Scientist: Which surface of the target does this nanobody cover?

Colleague: The target is AMSH-like ubiquitin thioesterase 2 from Arabidopsis thaliana. The binder lies across two helical stretches and the neighbouring strands, where hydrophobic side chains mingle with polar groups. All structures and binding outcomes here are computed, with no experiment behind them.

Scientist: The target sequence is: MVTLSSPSPSLSCVENVTCKSSHVSRVLISGTDNINHGESSEAKILRDVHISERLLEDFTELARENTEKDLETCGTLAAFLERGIFYVTTLIIPKQESTSNSCQAMNEVEVFSIQNERELYPVGWIHTHPSQGCFMSSVDLHTHYSYQVMVPEAFAIVVAPTDSSKSYGIFKLTDPGGMEVLRGCSETGFHPHKEPEDGNPVYEHCSNVYKNSNLRFEIFDLR

The starting nanobody is: DVQLVESGGGLVQAGGSLRLSCAASGFIFSFSPMYWGRQAPGKGREWVSGIWVTGNLTAYASSVKGRFTISRDNAKNTLYLQMNNLKPEDTALYYCAKFRFGYGSPIYWGQGTQVTVSS

The predicted pose of the binder on its target:
């Protein structure tokens, strides 16, 4: 069932001079604003990703019953690409089995069918940590690897409603460091990962994700 | 039961070409992203290439980009890897893979087909 959570079709406003600066802002995570070590001249150039201002709030409400039961909720994020910018226009909540620290999609065929029919890119995913902090577990990192190998701009949103200092984060694996660690790891379940050989962390906050107040998205709640 | 059976490996001189095939069964192939990986002697597993459900989105490890081409035939439930301009460092056991998307479930691997590139 399709549910519209915000107005459409504001996507062209991102390209409009009168809309650009007032409706689009970079998503910044507290404590990351002064990261100037992105000074590597060889850092991969990632295309910008726009998400709706309503995405986090609407997902959190969709997840409320599970969160109250200490169960994770997960969804996939899909985007169309226009003029070098990914616009996240689709949230798919698959049928799923959840625990307090995991979430398993049950019918990925339906997810892929929606994405394929609408010609969308699988740019990310979103899930809750009902009682845990805002971080990526080892299982989350393996899940994210499957997105990021296909789309370099892929990102993961963690919503941690009980973490009073950081209620959400938007993450990616570091490249090449974190990607190499995950590529070389055949372990399953919860397990520790090696530190990347270059000394960088395994994962990091995304720097290319923007909130767009004019961006609307559709919700496919398949539960 | 998921079944992934690789073939097409062999011994080839540097600069040569091979085409690998992976016959898939036990799942709806046309709705599953598919991957190639490899493991060289004494090394960990390395992701090589991936292809999305329709074949319109492909990705490659930097070490093989421009030389390898992944493709799929959804009517035949078959995944392919065309390997051109092979180098000795491409010597490895090559296997195709599937995993459940959206959860940290393990990658489902075939048994592999050996590729050996002599200098």
């Amino acid at each position: 069932m399709v549910t519209l959570s915000s107005p459409s079709p504001s996507l062209s406003c991102v390209e409009n001079v009168t809309c650009k600066s007032s409706h689009v802002s970079r998503v910044l995570i507290s404590g990351t604003d002064n990261i100037n070590h992105g000074e590597s001249s060889e850092a991969k150039i990632l295309r910008d990703v726009h998400i709706s201002e309503r995405l986090l709030e609407d997902f959190t409400e969709l997840a409320r019953e599970n969160t109250e039961k200490d169960l994770e909720t997960c969804g996939t994020l899909a985007a169309f690409l226009e003029r070098g910018i990914f616009y996240v226009t689709t949230l798919i909540i698959p049928k799923q089995e959840s625990t307090s620290n995991s979430c398993q999609a049950m019918n990925e065929v339906e997810v892929f069918s929606i994405q394929n029919e609408r010609e969308l890119y699988p740019v990310g995913w979103i899930h809750t940590h009902p009682s845990q902090g805002c971080f990526m577990s080892s299982v989350d990192l393996h899940t994210h690897y499957s997105y990021q190998v296909m789309v370099p701009e892929a990102f993961a949103i963690v919503v941690a409603p009980t973490d009073s200092s950081k209620s959400y984060g938007i993450f990616k694996l570091t490249d090449p460091g974190g990607m190499e660690v995950l590529r070389g790891c055949s372990e399953t379940g919860f397990h520790p990962h090696k530190e990347p050989e270059d000394g960088n962390p395994v994962y990091e906050h995304c720097s290319n994700v923007y909130k767009n107040s004019n961006l609307r998205f559709e919700i496919f709640d398949l539960r | 039961d998921v079944q992934l059976v690789e073939s097409g490996g062999g011994l080839v001189q540097a600069g040569g070409s091979l085409r690998l095939s992976c016959a898939a069964s036990g799942f709806i192939f046309s709705f599953s992203p598919m991957y190639w990986g490899r493991q060289a002697p004494g090394k960990g597993r390395e992701w090589v290439s991936g292809i999305w459900v329709t074949g319109n989105l492909t990705a490659y490890a930097s070490s093989v980009k421009g030389r390898f081409t992944i493709s799929r035939d959804n009517a035949k439930n078959t995944l392919y890897l065309q390997m051109n301009n092979l180098k000795p460092e491409d010597t490895a056991l090559y296997y195709c893979a599937k995993f459940r998307f959206g959860y940290g479930s393990p990658i489902y691997w075939g048994q592999g087909t050996q590729v050996t590139v002599s200098s």

Numbering runs sequentially along each chain, without an antibody scheme. Each trial is compared with the parent, the best design so far. Is the binder edit R100F, in CDR3, predicted to strengthen or weaken binding?

Colleague: Neither; predicted binding stays about the same, so the parent stays. R100 hydrogen-bonds to the backbone of target A105 and M106, whereas phenylalanine only grazes target E108. New CDR1 contacts may offset the loss.

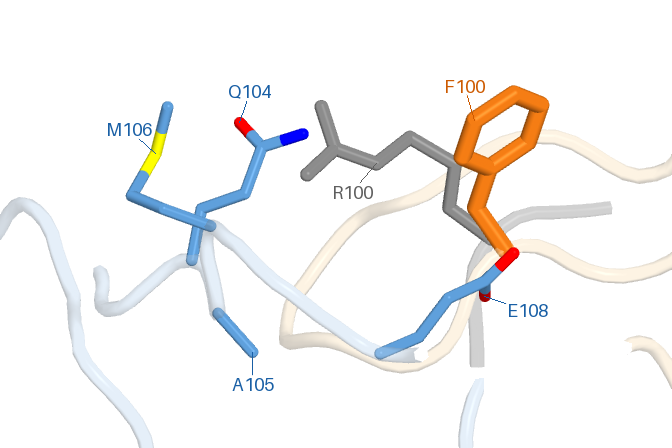
R100F, with the old side chain gray, the new one orange, and target Q104, A105, M106 and E108 blue. These views use one predicted model apiece and draw its polar contacts as dashes; only those that persist from model to model count as bonds in the text.

Scientist: With T54N in CDR2 and F101L in CDR3, is the variant expected to bind more tightly than the parent?

Colleague: Yes, more tightly, and both edits carry forward. Binder N54 hydrogen-bonds to target N116, which threonine only rests against. F101 lies on target F112, S146 and Y147, while leucine settles among target T76, A105, E108, V111 and F112. Its branched shape may suit that largely hydrophobic pocket, but neither edit can take the credit alone.

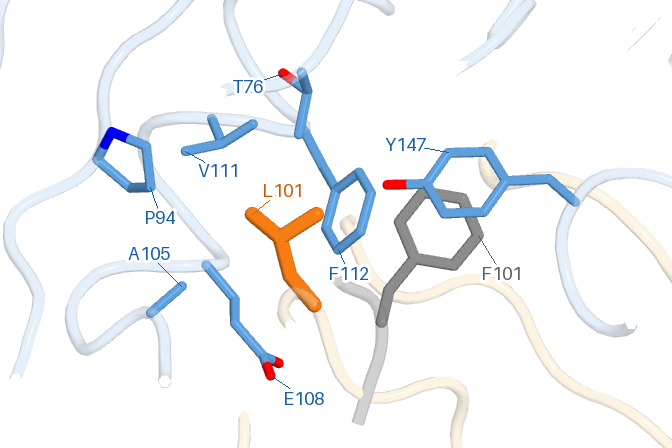
F101L beside target T76, A105, E108, V111, F112 and Y147.

Scientist: After I28Y in CDR1, does predicted binding go down?

Colleague: No, it stays level, and I28 remains. Both side chains lean on target V109, so the larger ring seems to add little against this helix.

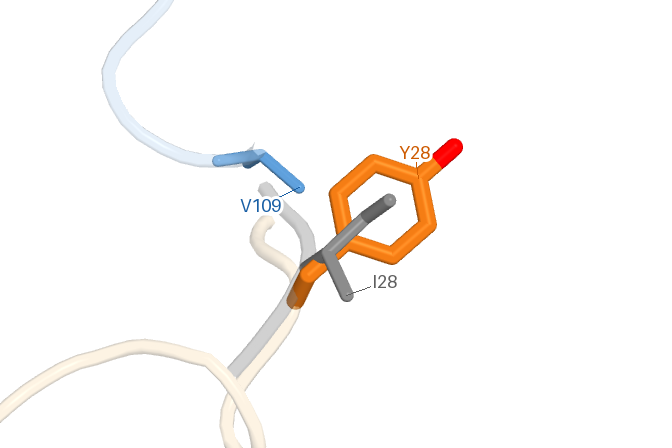
I28Y beside target V109.

Scientist: Does A59W in CDR2 improve the modelled fit?

Colleague: No, predicted binding worsens, so alanine stays. A59 touches target M150, and tryptophan reaches target V149 too. However, binder Y35 loses its hydrogen bond to the backbone of target S146, and framework E46 loses its salt bridge to target R183. The bulk probably displaces nearby parts of the binder.

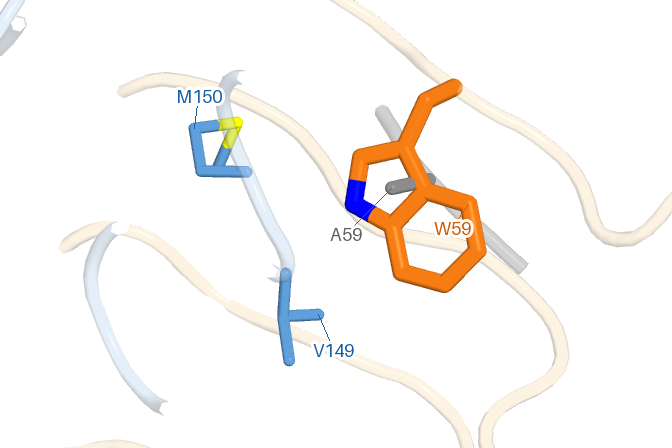
A59W beside target V149 and M150.

Scientist: Is Y103S in CDR3 predicted to strengthen or weaken binding?

Colleague: It is predicted to strengthen it, and this becomes the parent. Tyrosine spreads over target N101, S102, C103, W125, V139 and D140. Serine keeps the W125 contact and hydrogen-bonds to the backbone of target C103 through both its side chain and its backbone. That may seat the loop more neatly along the target strand.

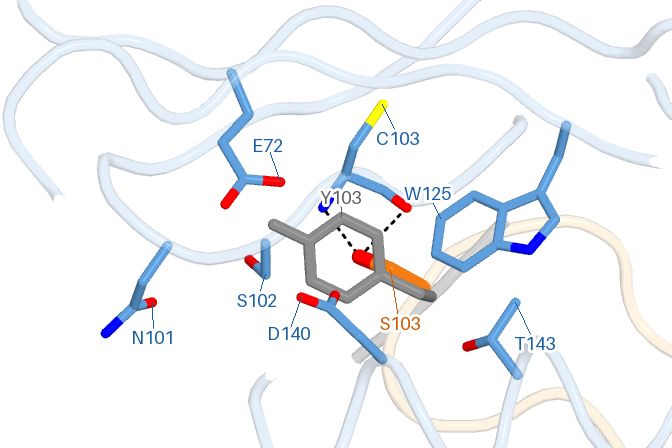
Y103S beside target N101, S102, C103, W125 and D140.

Scientist: Next door, is the G104F variant expected to bind more tightly than the parent?

Colleague: No, about as tightly, so glycine stays. Its backbone hydrogen bond to target T143 gives way to ring packing against target S102 and Q104, apparently an even trade in this parent.

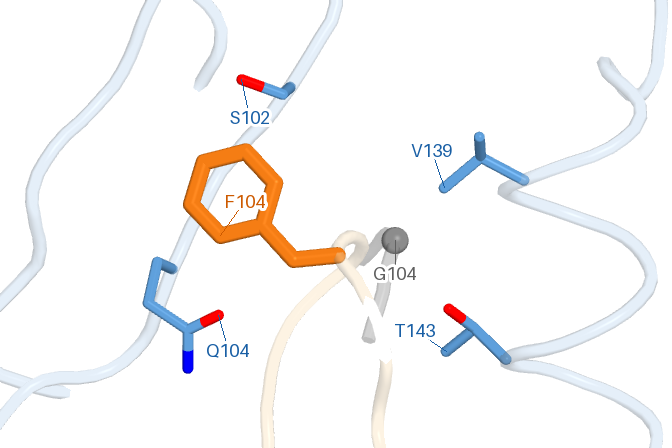
G104F beside target S102, Q104, V139 and T143.

Scientist: Does predicted binding fall after V53S in CDR2?

Colleague: Yes, it falls, and the edit is dropped. Valine sits against F112 and N116 on a target helix. Serine hydrogen-bonds to N116 but leaves F112, and binder N54 loses its own bond to N116. A hydroxyl seems a poor replacement for nonpolar contact with that aromatic ring.

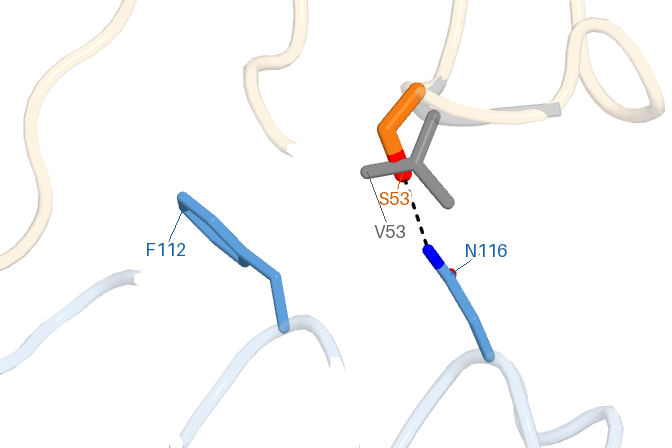
V53S beside target F112 and N116.

Scientist: Does F31Q in CDR1 improve complementarity?

Colleague: No, predicted binding is essentially unchanged, and F31 remains. Glutamine covers target V109 and S113 as phenylalanine does, suggesting that this patch does not require an aromatic partner.

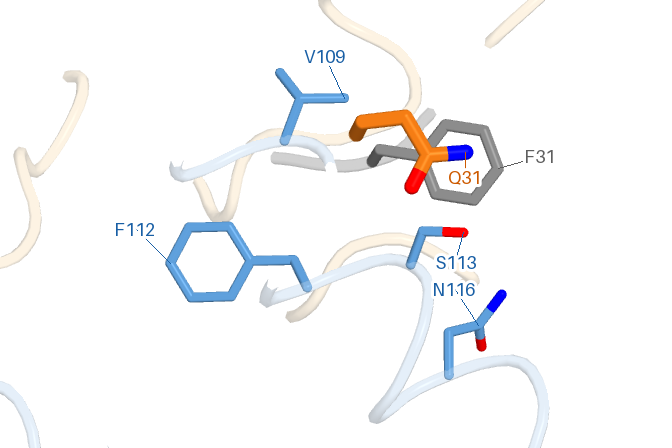
F31Q beside target V109, F112, S113 and N116.

Scientist: Is I28A predicted to strengthen or weaken binding?

Colleague: It is predicted to strengthen it slightly, and it carries forward. Isoleucine rests on target V109, while alanine hardly reaches it. The contacts don't explain this small gain.

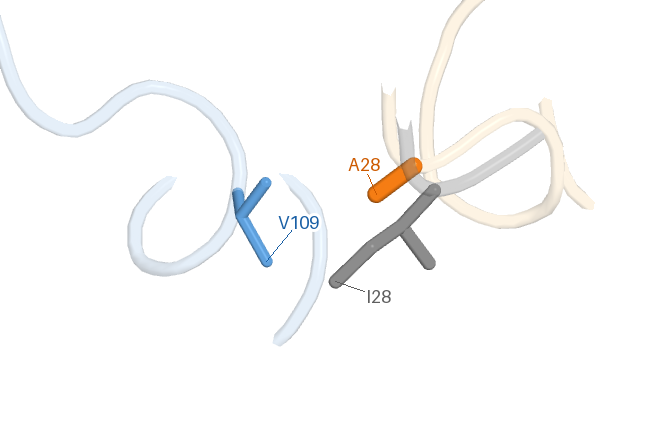
I28A beside target V109.

Scientist: Is the L101N variant expected to hold the target more tightly than the parent does?

Colleague: No, less tightly, so leucine stays. The asparagine hydrogen-bonds to target T76, Y147 and the A105 backbone, but gives up leucine's packing, including that against target V111 and F112. Burying an amide means stripping away its water, and the new bonds probably fail to repay that cost.

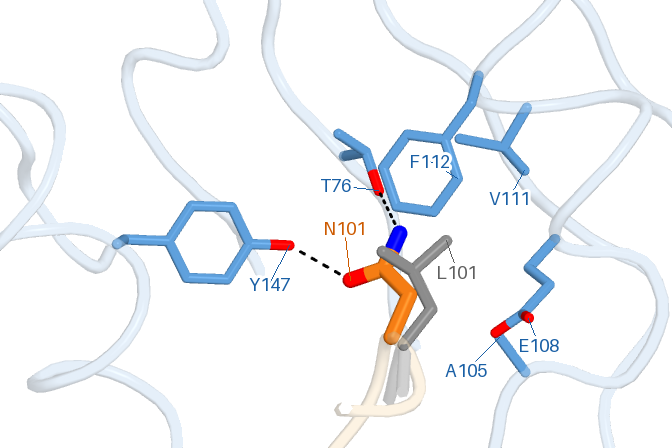
L101N beside target T76, A105, V111, F112 and Y147.

Scientist: With R100T and G102T together in CDR3, does predicted binding drop?

Colleague: No, it holds level, and neither is kept. Binder position 100 only skims the target before and after. At binder position 102, threonine turns glycine's glancing contacts into packing on target Q104 and A105, with a hydrogen bond to the A105 backbone. The pair brings no net benefit, and their separate effects are unknown.

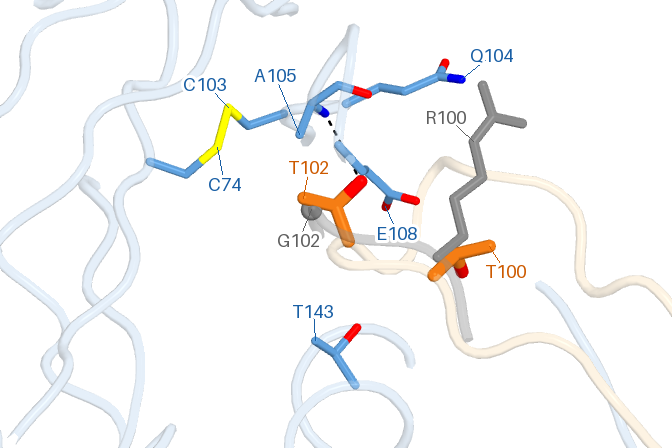
R100T and G102T beside target C103, Q104, A105 and E108.

Scientist: Does S103Y, putting tyrosine back, improve the fit?

Colleague: No, computed binding is about the same, so serine stays. The backbone pairing with target C103 is replaced by hydrogen bonds to target S102 and Q104 and packing that extends to target V139. Tyrosine sits differently than before, so serine's earlier advantage may depend on the parent or the modelled pose.

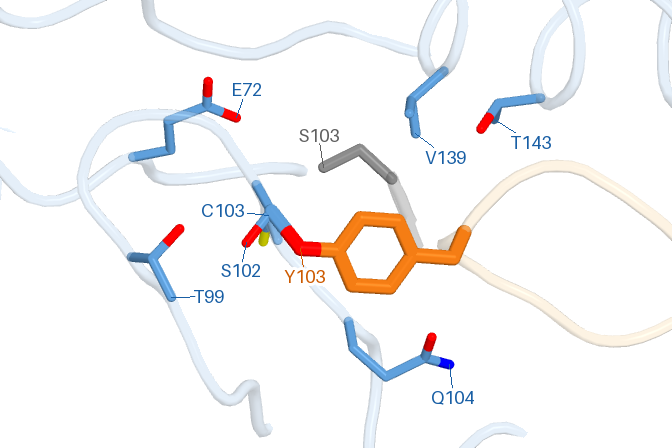
S103Y beside target S102, C103, Q104 and V139.

Scientist: And is S103R predicted to strengthen or weaken binding?

Colleague: It is predicted to strengthen it, giving a new parent. Arginine hydrogen-bonds to the backbone of target N101, in a loop, in place of serine's pairing with target C103. Binder W52 gains a hydrogen bond to target Q115 and contact with target M150, while binder N54 loses its bond to target N116. Arginine's reach may help, but it shows no salt bridge that would point to charge pairing.

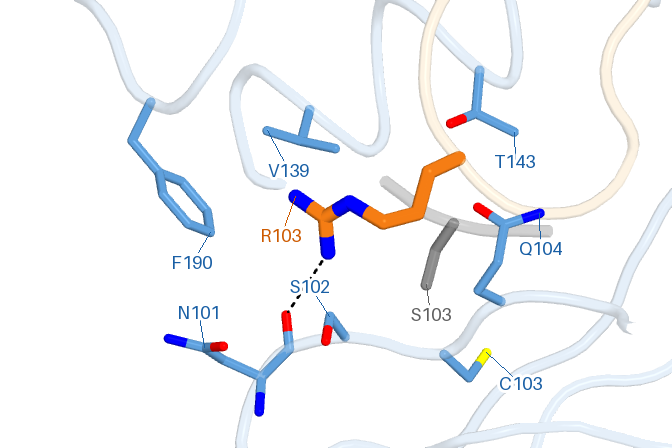
S103R beside target N101, S102, C103 and Q104.

Scientist: Is the R100N variant expected to bind more tightly than this parent?

Colleague: No, just about as tightly, and R100 remains. Arginine lies against target Q104, which asparagine merely brushes. As with the other replacements here, the side chain seems to matter little.

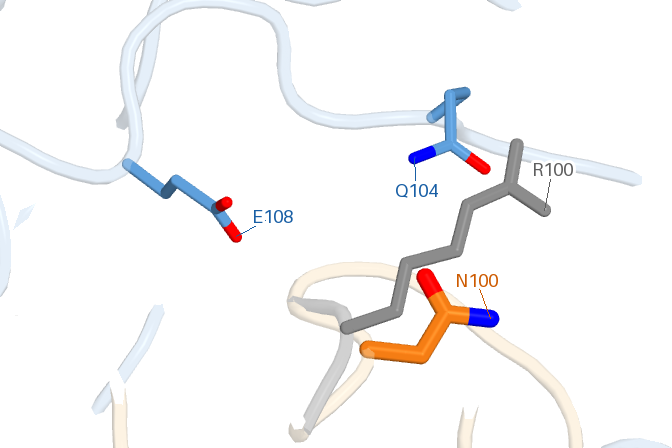
R100N beside target Q104 and E108.

Scientist: After V53W, does predicted binding go down?

Colleague: Yes, it goes down, so valine stays. Tryptophan keeps valine's partners, target F112 and N116, adds target Q115 and P122, and hydrogen-bonds to the F112 backbone. But binder W52 loses its hold on F112 and its bond to Q115. The adjacent tryptophans may compete for the same surface.

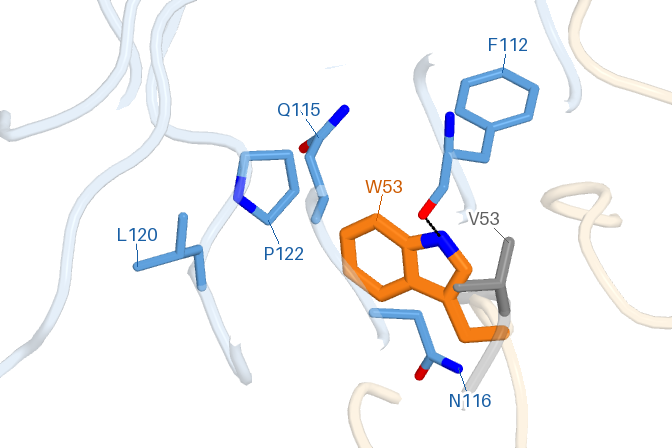
V53W beside target F112, Q115, N116 and P122.

Scientist: Does F99L in CDR3 improve complementarity?

Colleague: No, predicted binding becomes far worse, and F99 is retained. Phenylalanine bridges target F112 on one helix and target S146 and Y147 on the other. Leucine keeps only S146, and binder W52 and V53 lose contacts too. The broad ring probably supports packing across both helices in a way that hydrophobicity alone cannot.

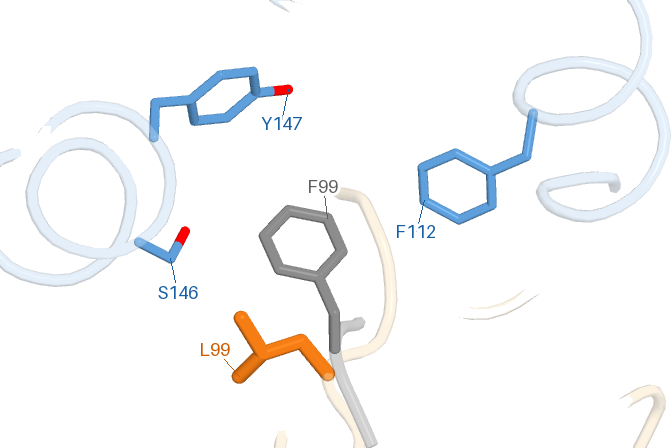
F99L beside target F112, S146 and Y147.

Scientist: In the present parent, is G104F predicted to strengthen or weaken binding?

Colleague: It is predicted to weaken it, so glycine stays. The backbone bond to target T143 goes again, and the ring now meets target S102, V139 and F190. Binder W47 loses target Y145, and binder W52 loses its bond to target Q115 and its packing on M150. With arginine now next door, the loop may have less room for a previously tolerated ring.

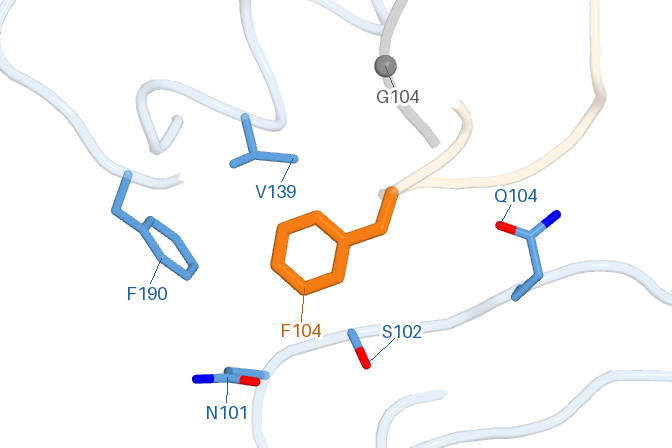
G104F, with the old binder laid onto the new pose, beside target S102, Q104, V139 and F190.

Scientist: Is the S105Y variant, also in CDR3, expected to bind more tightly?

Colleague: No, about as tightly, and the edit is left out. Serine has no consistent partner, whereas tyrosine reaches target H142 and T188 and hydrogen-bonds to the backbone of target E187. These contacts may be too peripheral to matter.

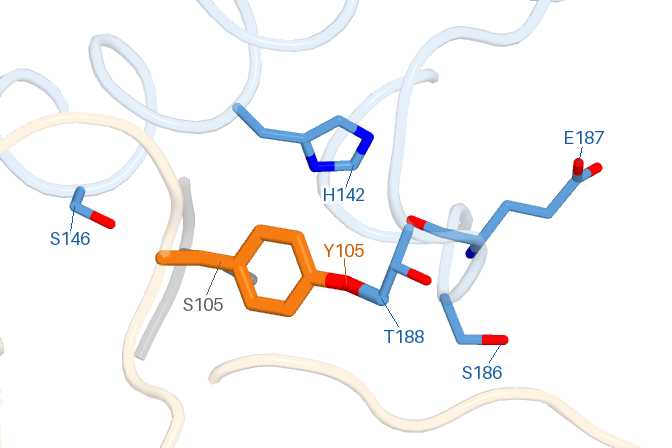
S105Y beside target H142, E187 and T188.

Scientist: Does predicted binding fall after L101W?

Colleague: Yes, it falls steeply, and leucine stays. Tryptophan touches leucine's partners, target A105, E108, V111 and F112, plus target T76 and Y147. Yet leucine's backbone hydrogen bonds to target Q104 and E108 disappear, and binder V53 comes off target F112. The indole is probably too large to fit without shifting the loop.

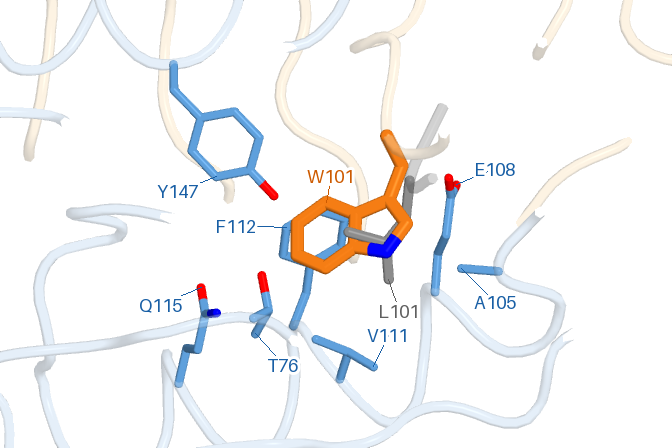
L101W beside target T76, A105, E108, V111, F112 and Y147.

Scientist: Which variant ranks highest overall?

Colleague: The one with I28A, T54N, F101L and Y103R relative to the start. Its predicted binding is far better than the starting design's, and its interface is modelled with confidence.

Its sequence is: DVQLVESGGGLVQAGGSLRLSCAASGFAFSFSPMYWGRQAPGKGREWVSGIWVNGNLTAYASSVKGRFTISRDNAKNTLYLQMNNLKPEDTALYYCAKFRLGRGSPIYWGQGTQVTVSS

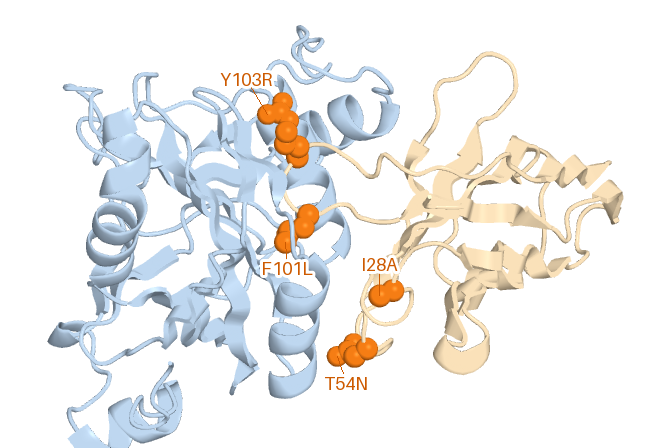
The whole final complex, with the target pale blue, the binder pale orange and the side chains that differ from the start as orange spheres.

Scientist: So what does this target want from a binder?

Colleague: The predictions favor closely sized hydrophobic side chains around target F112. Binder position 99 does best with an aromatic ring spanning toward target S146 and Y147. Position 101 favors leucine over polar asparagine or bulky tryptophan, and position 53 likewise favors valine over serine or tryptophan. Small alanine suits position 59 against target M150.

Around that core, binder W52 lies on target F112, P122 and M150, framework W47 covers target Y145 and V149, and binder K98 forms a salt bridge with target E108, though no trial tests these directly. Further along CDR3, the predictions favor arginine at 103, reaching the backbone of target N101, and glycine at 104, bonding to target T143. Binder positions 28, 31, 100 and 105 tolerate the replacements tried, with a slight preference for alanine at 28.

The predictions argue against making the hydrophobic core polar, removing the ring at binder position 99, or adding large rings that gain contacts of their own at the expense of their neighbours'.